Client: The site I am looking at has a tryptophan in a loop, with a glutamate right beside it. It belongs to a DUF930 domain-containing protein from an unclassified Escherichia, and the sequence may cover just one domain.

The target is: MITARLLFTGALILPTISFSSVLTTQQKNYLEEIMTTQISNEQDRTVIKNEWTEAHQIAEFLCRPVATTVIQRQESLVEKVILSDGEQNTLILHSPIRLTGNGQYLISGEKWIPFYFRCDLSSITGKVTRFVIDHHTPFPHRNAVLQ

The starting minibinder, 70 residues long, is: DLEERVRRILERRRGRFRDDFDGLLYRTALRYVERNSGRSESAAEALAEEILRRALRLRKYFFGDDDLDE

A model of the two together, with the target as the first chain:
């Protein structure tokens, strides 16, 4: 006799959390340091940690300041830079050293300009080493390294 | 639908969700509250106030402006 109860509840195979941290310990520590410095309220930090992916956290806390500098060199009227498309979350952390996705910047006329970006990181320090945007229309930055 | 009711309340009270980043912060706060309250059917107005307060605080961290939302 098959003694087990037939069917169960076996629909509850624990989901294999596809989550896998690509980041080194040093990168995680650096990201935490920056988040703690920028967001003084612990509960607000917890909200971000729980609701944003690692890629999203890196994009907005580490990459966005550099992105802002790069974009402002060509668009002096830029008011805001965000490194997500808001609704689709195109951010992909390919490895400890490379993040890609879509972003957008706001210019004074309430116009959001989309762009594709790559953000390169140090796996040892967590700092951004390079930021490049691509716009479908040529967006030649003298300082944007095309490497 | 609780998210839609909350969104309508927030739009009625402030009119603040006018760009994609404000939308992102609102959804971030909404997901957190729903996940941590265990009361997705709770009063929509109280949830809307919590979500708005948190979204505005998050916005300040990223842009540093003290606009009149403070």

Consultant: That is target W52, next to E51. The binder meets the site mainly with its second and third helices. Every structure and verdict here comes from computation, and no affinity is measured. Each variant is compared with the reference, the best design so far.

Client: What does D22N/R35E do to the binder?

Consultant: Binder D22 has no steady target contact, while R35 forms a salt bridge with target E51. Predicted binding is weaker, and the variant has no reliable pose. Turning a charge pair into two neighbouring acids is a likely cause, though D22N may contribute.

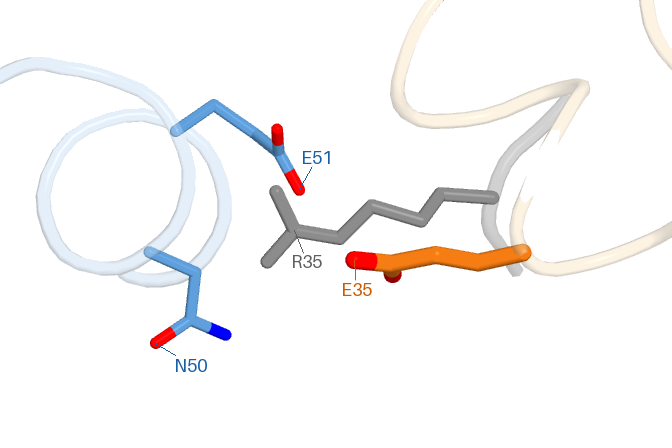
R35E beside target N50 and E51, with the old side chain in gray, the new one in orange and target residues in blue. Only one of the repeated predictions is pictured each time, with dashes for its possible hydrogen bonds; only those that persist from model to model count as bonds in the text.

Client: And R54N, in helix 3?

Consultant: Binder R54 lies against target Q43 and V47 and pairs with D44. Predicted affinity decreases sharply, and no dependable pose emerges. Asparagine is short and neutral, so it probably replaces neither arginine's charge nor the packing of its long stem.

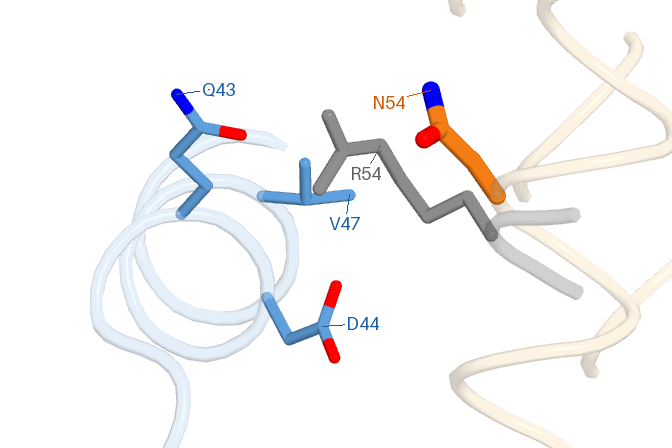
R54N with target Q43, D44 and V47.

Client: What about Y26F?

Consultant: Binder Y26, in helix 2, makes no lasting contact with the target. The variant ranks about the same and is not kept. Phenylalanine makes none either, so the hydroxyl seems dispensable. Elsewhere, binder F21 gains contact with target W52 and E60, while binder Y32 loses E51.

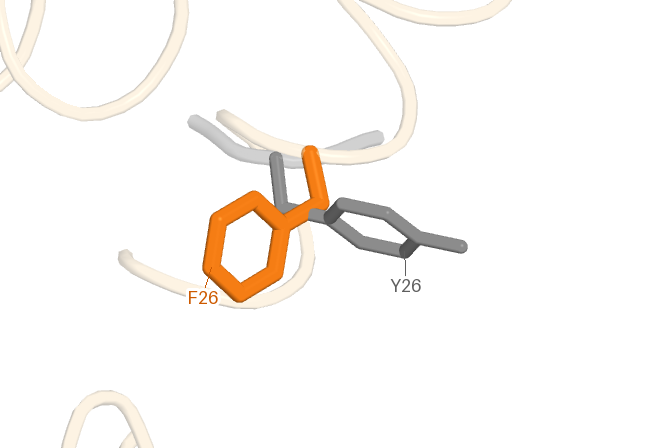
Y26F, with no target residue close enough to draw.

Client: How does D20P/V33A compare?

Consultant: Both sit in helix 2, where D20 rests on target Q104 and V33 has no regular partner. This variant outperforms the starting design in silico and becomes the reference. P20 keeps Q104 and adds target W112, binder F21 reaches target E60, and A33 stays out of contact. Proline suits the beginning of a helix and offers a nonpolar ring to the tryptophan, which may explain the gain, but V33A could share the credit.

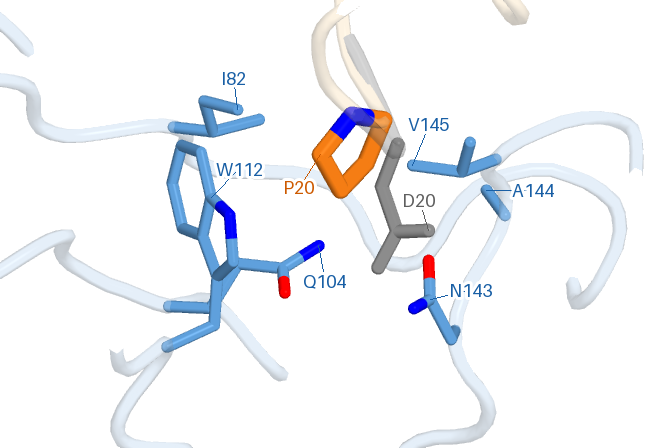
D20P with surrounding target residues, including I82, Q104 and W112.

Client: Suppose Y26F is made on this new reference.

Consultant: Binder Y26 still lacks a steady partner. Predicted affinity is essentially unchanged, and F26 finds no partner either. The hydroxyl appears unimportant in both backgrounds, and tyrosine stays.

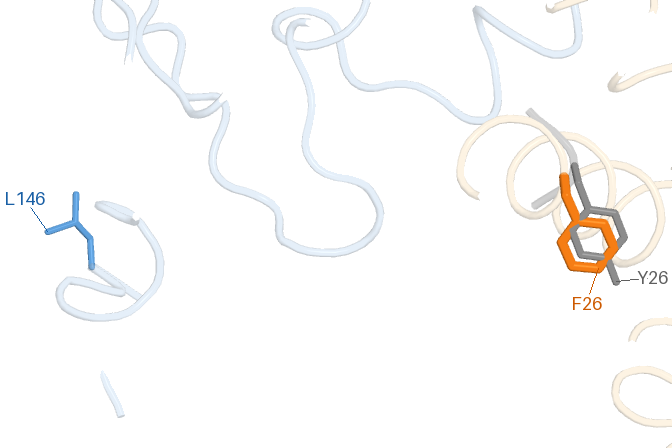
Y26F near target L146.

Client: What happens with R16K/R35Y?

Consultant: Binder R16 is a loop residue without stable target contacts, and R35 pairs with target E51. The variant ranks worse. Neither new side chain engages the target. Binder T28 and Y32 also stop packing on E51, and R54 loses its bridge to target D44, although binder D67 gains one to target K80. Removing the positive charge at 35 is the likelier cause, but it is not isolated.

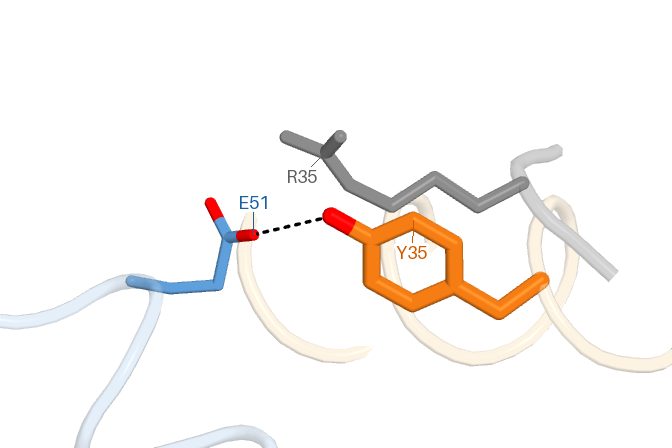
R35Y and target E51, with the old binder laid onto the new pose.

Client: And A43D?

Consultant: Binder A43 sits in the loop just before helix 3, with no steady target contact. Predicted affinity increases, so D43 is carried forward. It has no target partner either, and the contacts do not explain the gain. Aspartate often stabilizes the start of a helix, which is one possibility.

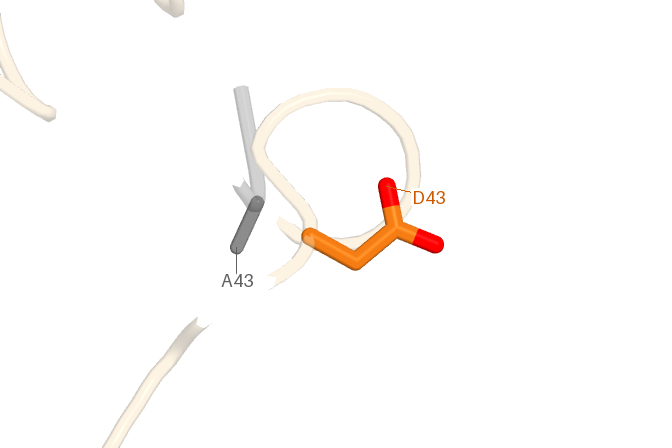
A43D, with no target residue within drawing range.

Client: What does A55V give?

Consultant: Binder A55, in helix 3, does not regularly touch the target. Predicted binding is stronger, and this becomes the reference. V55 makes no target contact itself. It might improve packing within the binder, next to interface residue R54, but that is conjecture.

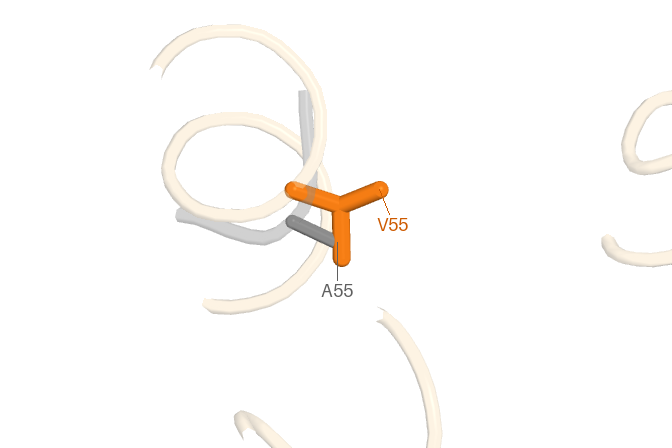
A55V, with no target residue near enough to show.

Client: How about P20D/L24F?

Consultant: In the reference, binder P20 rests on target W112, and L24 on W52 and H56. The pair underperforms in silico. D20 only grazes Q104 and W112, while F24 keeps leucine's partners and adds target G86. Losing the proline's packing would fit the earlier D20P result, though the bulkier residue at 24 may also cost something.

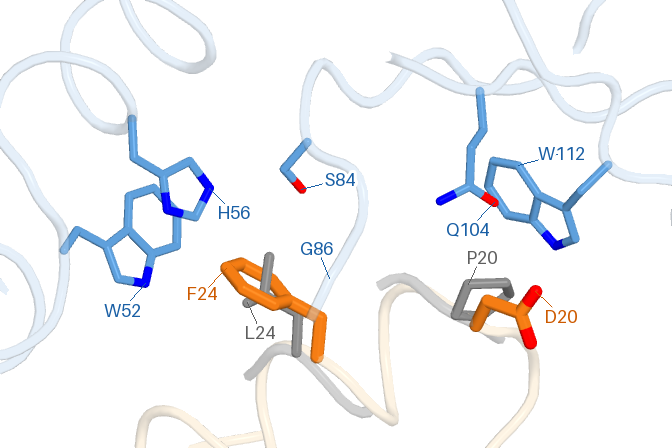
P20D/L24F with target W52, H56, S84, G86, Q104 and W112.

Client: And F21G/L24I, in the same part of helix 2?

Consultant: Binder F21 packs against target W52 and I82, and L24 against W52 and H56. This ranks far worse. G21 hardly reaches I82 or S84, and I24 keeps only H56, so both positions let go of W52. Binder R27 also loses a salt bridge with target E87, and extra packing by binder F62 and F63 does not compensate. Glycine probably leaves a gap and loosens the helix, but isoleucine's share is unknown.

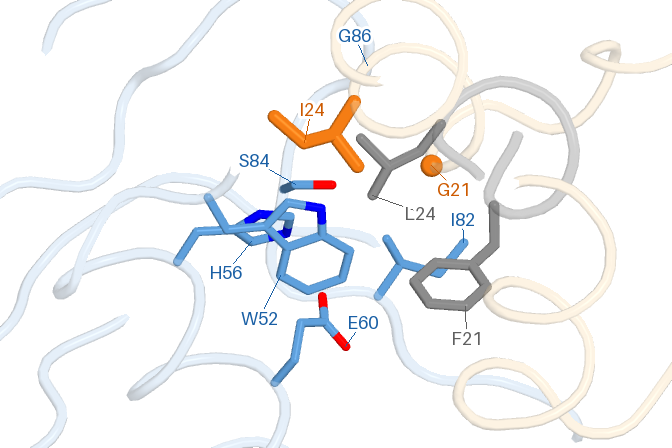
F21G/L24I with nearby target residues, including W52, H56, I82 and S84.

Client: What comes of G15I/A44I?

Consultant: Binder G15 is in a loop and A44 in helix 3, neither with a steady target contact. The variant ranks better, and both substitutions enter the reference. Neither isoleucine engages the target, so the contacts offer no explanation. Either might help the binder hold its shape.

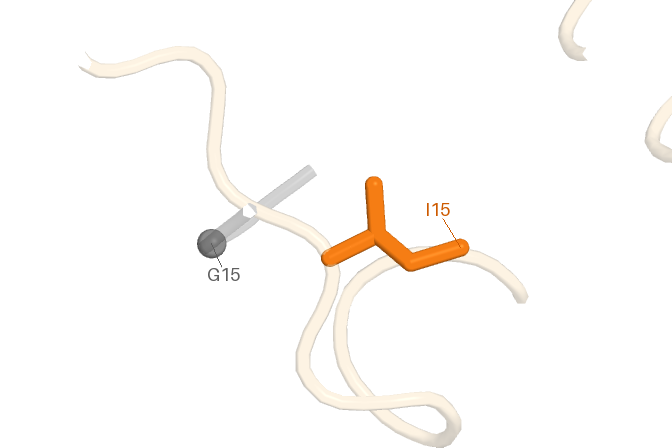
G15I, with no target residue close enough to appear.

Client: What is the effect of F62D?

Consultant: Binder F62, in helix 3, nestles against target W52 and F61. Predicted binding is much weaker, with no trustworthy pose. The likely reason is that a small charged group cannot replace a ring among aromatic residues, and burying it away from water is costly.

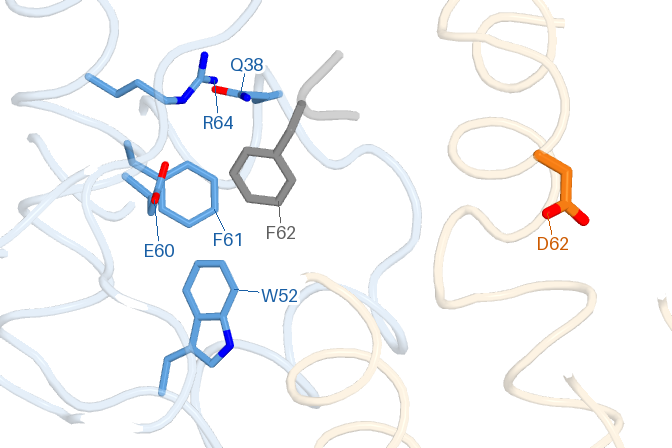
F62D laid onto the earlier design's pose, with target Q38, W52, E60, F61 and R64.

Client: And E41A?

Consultant: Binder E41 is a loop residue with no consistent target partner. The ranking barely moves, and the reference stands. A41 has no partner either, suggesting that this charge matters little to the interface.

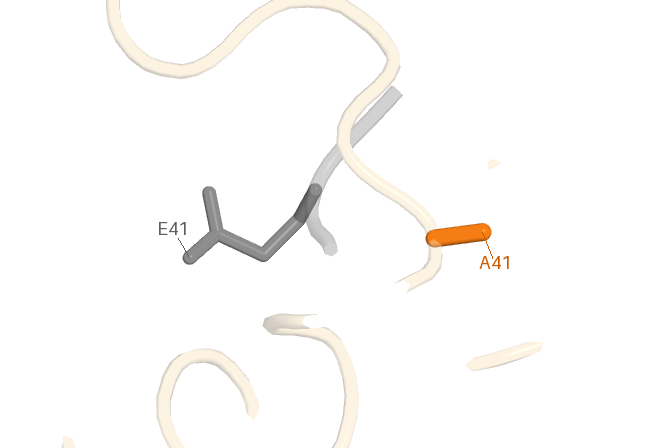
E41A, with the old binder laid onto the new pose and no target residue near enough to draw.

Client: How does T28L/R31W fare?

Consultant: Binder T28 packs on target E51 and W52 and hydrogen-bonds to W52, while R31 lies against E51. Predicted affinity decreases steeply. L28 adds target V47 but loses the hydrogen bond. W31 touches V47, N50 and E51, hydrogen-bonding to the last. Meanwhile, binder Y32 loses N50 and E51, R35 stops packing on E51, and R59 comes near the like-charged target K80. The larger side chains seem to displace their neighbours while giving up useful polar chemistry, though their effects cannot be separated.

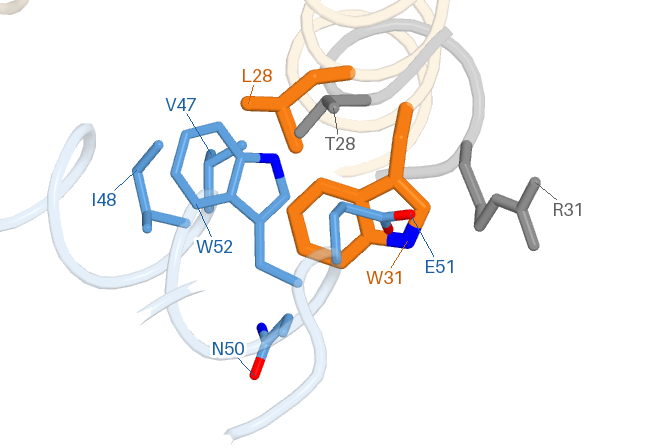
T28L/R31W with target V47, I48, N50, E51 and W52.

Client: What about Y61I?

Consultant: Binder Y61 packs on target I39 and D44, hydrogen-bonds to D44, and has a backbone hydrogen bond with Q38. The variant performs about equally in silico and is not adopted. I61 packs on Q38 and I39 without those bonds. Nearby contacts shift, with binder R54 gaining packing on D44 as L58 loses it. Nonpolar packing may be enough here.

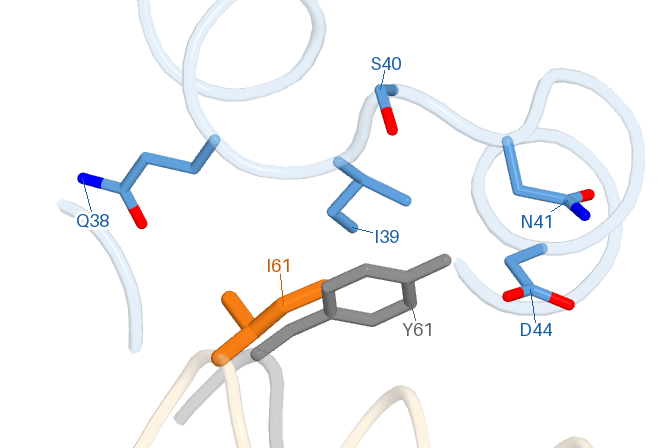
Y61I with target Q38, I39, S40, N41 and D44.

Client: And L58A/F63L?

Consultant: Binder L58 sits against target D44 and I48, and F63 against R64 and K80. The variant underperforms badly in silico and yields no reliable pose. Both substitutions shrink hydrophobic side chains in helix 3, plausibly leaving it poorly seated, but either could account for most of the loss.

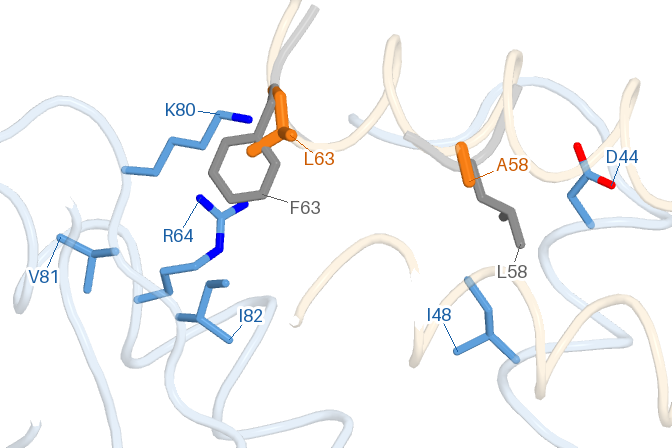
L58A/F63L with target D44, I48, R64, K80, V81 and I82.

Client: What does R35K do?

Consultant: Binder R35 packs against target E51 and forms a salt bridge with it. Predicted binding is about as strong as before, so arginine stays. K35 preserves both interactions. Alongside the variants carrying glutamate and tyrosine, this suggests that the position needs a long, positive side chain rather than arginine specifically.

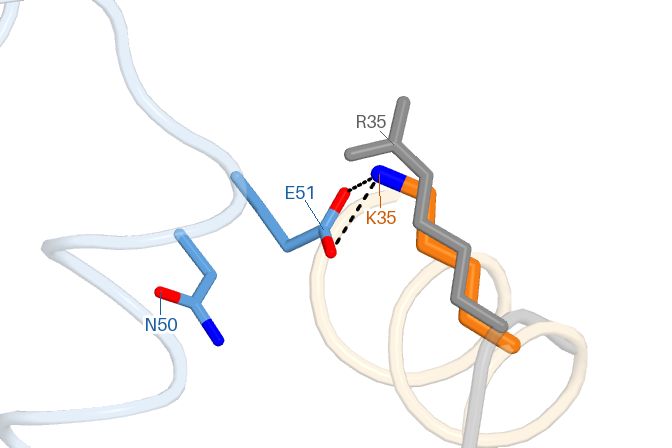
R35K with target N50 and E51.

Client: How about F21P?

Consultant: Binder F21 rests on target W52 and I82. The variant ranks level with the reference and is not retained. P21 holds I82 and trades W52 for W112, while binder L24 gains I82. Binder D19 loses its bridge with target K80, among other shifts. An aromatic ring thus seems optional, perhaps because proline, unlike glycine, still offers a nonpolar surface.

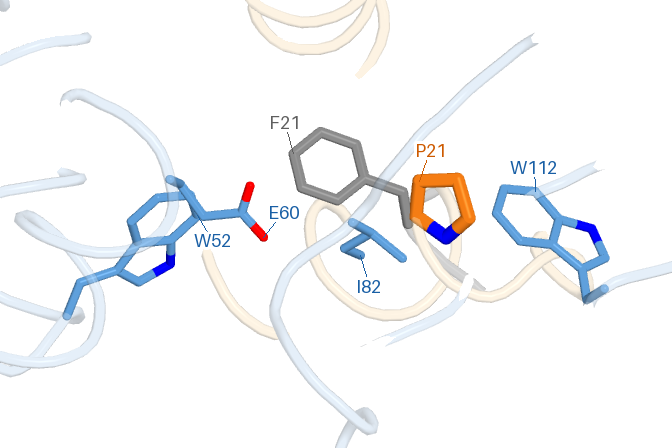
F21P with target W52, E60, I82 and W112.

Client: And R18S/V55P?

Consultant: Binder R18, in a loop, forms a salt bridge with target E110, and V55 has no steady target contact. Predicted affinity decreases greatly. Neither replacement engages the target, and binder F63 loses target R64 as F62 picks it up. Serine gives up the charge pair, while proline inside helix 3 probably distorts it. Either or both could be responsible.

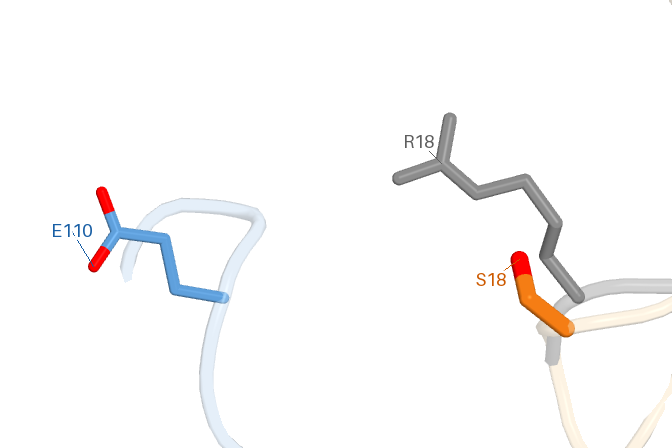
R18S with target E110.

Client: Which design is best overall?

Consultant: The one carrying G15I/D20P/V33A/A43D/A44I/A55V. It ranks far better than the start, and its predicted interface is confident. Of the substituted residues, only P20 steadily touches the target.

Its sequence is: DLEERVRRILERRRIRFRDPFDGLLYRTALRYAERNSGRSESDIEALAEEILRRVLRLRKYFFGDDDLDE

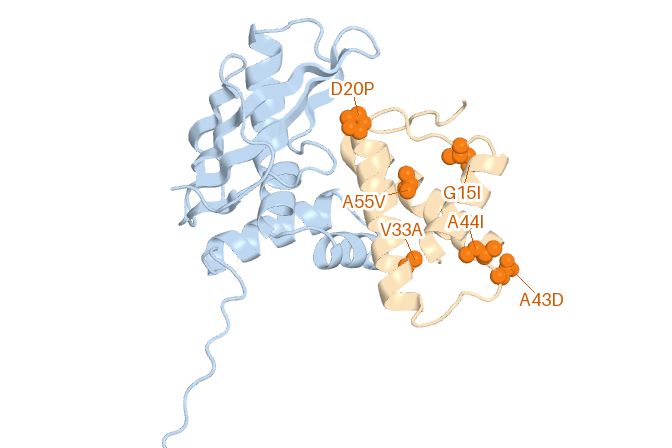
The final complex, with the target pale blue, the binder pale orange and side chains that differ from the start as orange spheres.

Client: So what does this target want from a binder?

Consultant: The predictions favor hydrophobic packing bordered by charge pairs. Binder position 62 wants a large nonpolar side chain such as phenylalanine against target W52 and F61, and 54 wants a long, positive one for target D44. Those have the clearest single-substitution support. Arginine or lysine suits 35, facing target E51.

Paired substitutions suggest keeping binder L58 and F63 bulky, T28 small and able to hydrogen-bond to target W52, and L24, R31 and R18 as they are. Proline at 20 is favored against target W112. Position 21 accepts phenylalanine or proline, and 61 accepts tyrosine or isoleucine. Away from the interface, D43, V55 and the I15/I44 pair are favored, for uncertain reasons.

The predictions argue against acid at 62, shortening and neutralizing 54, and, less directly, losing the positive charge at 35, glycine at 21, proline inside helix 3, and crowding target E51 with large hydrophobic groups.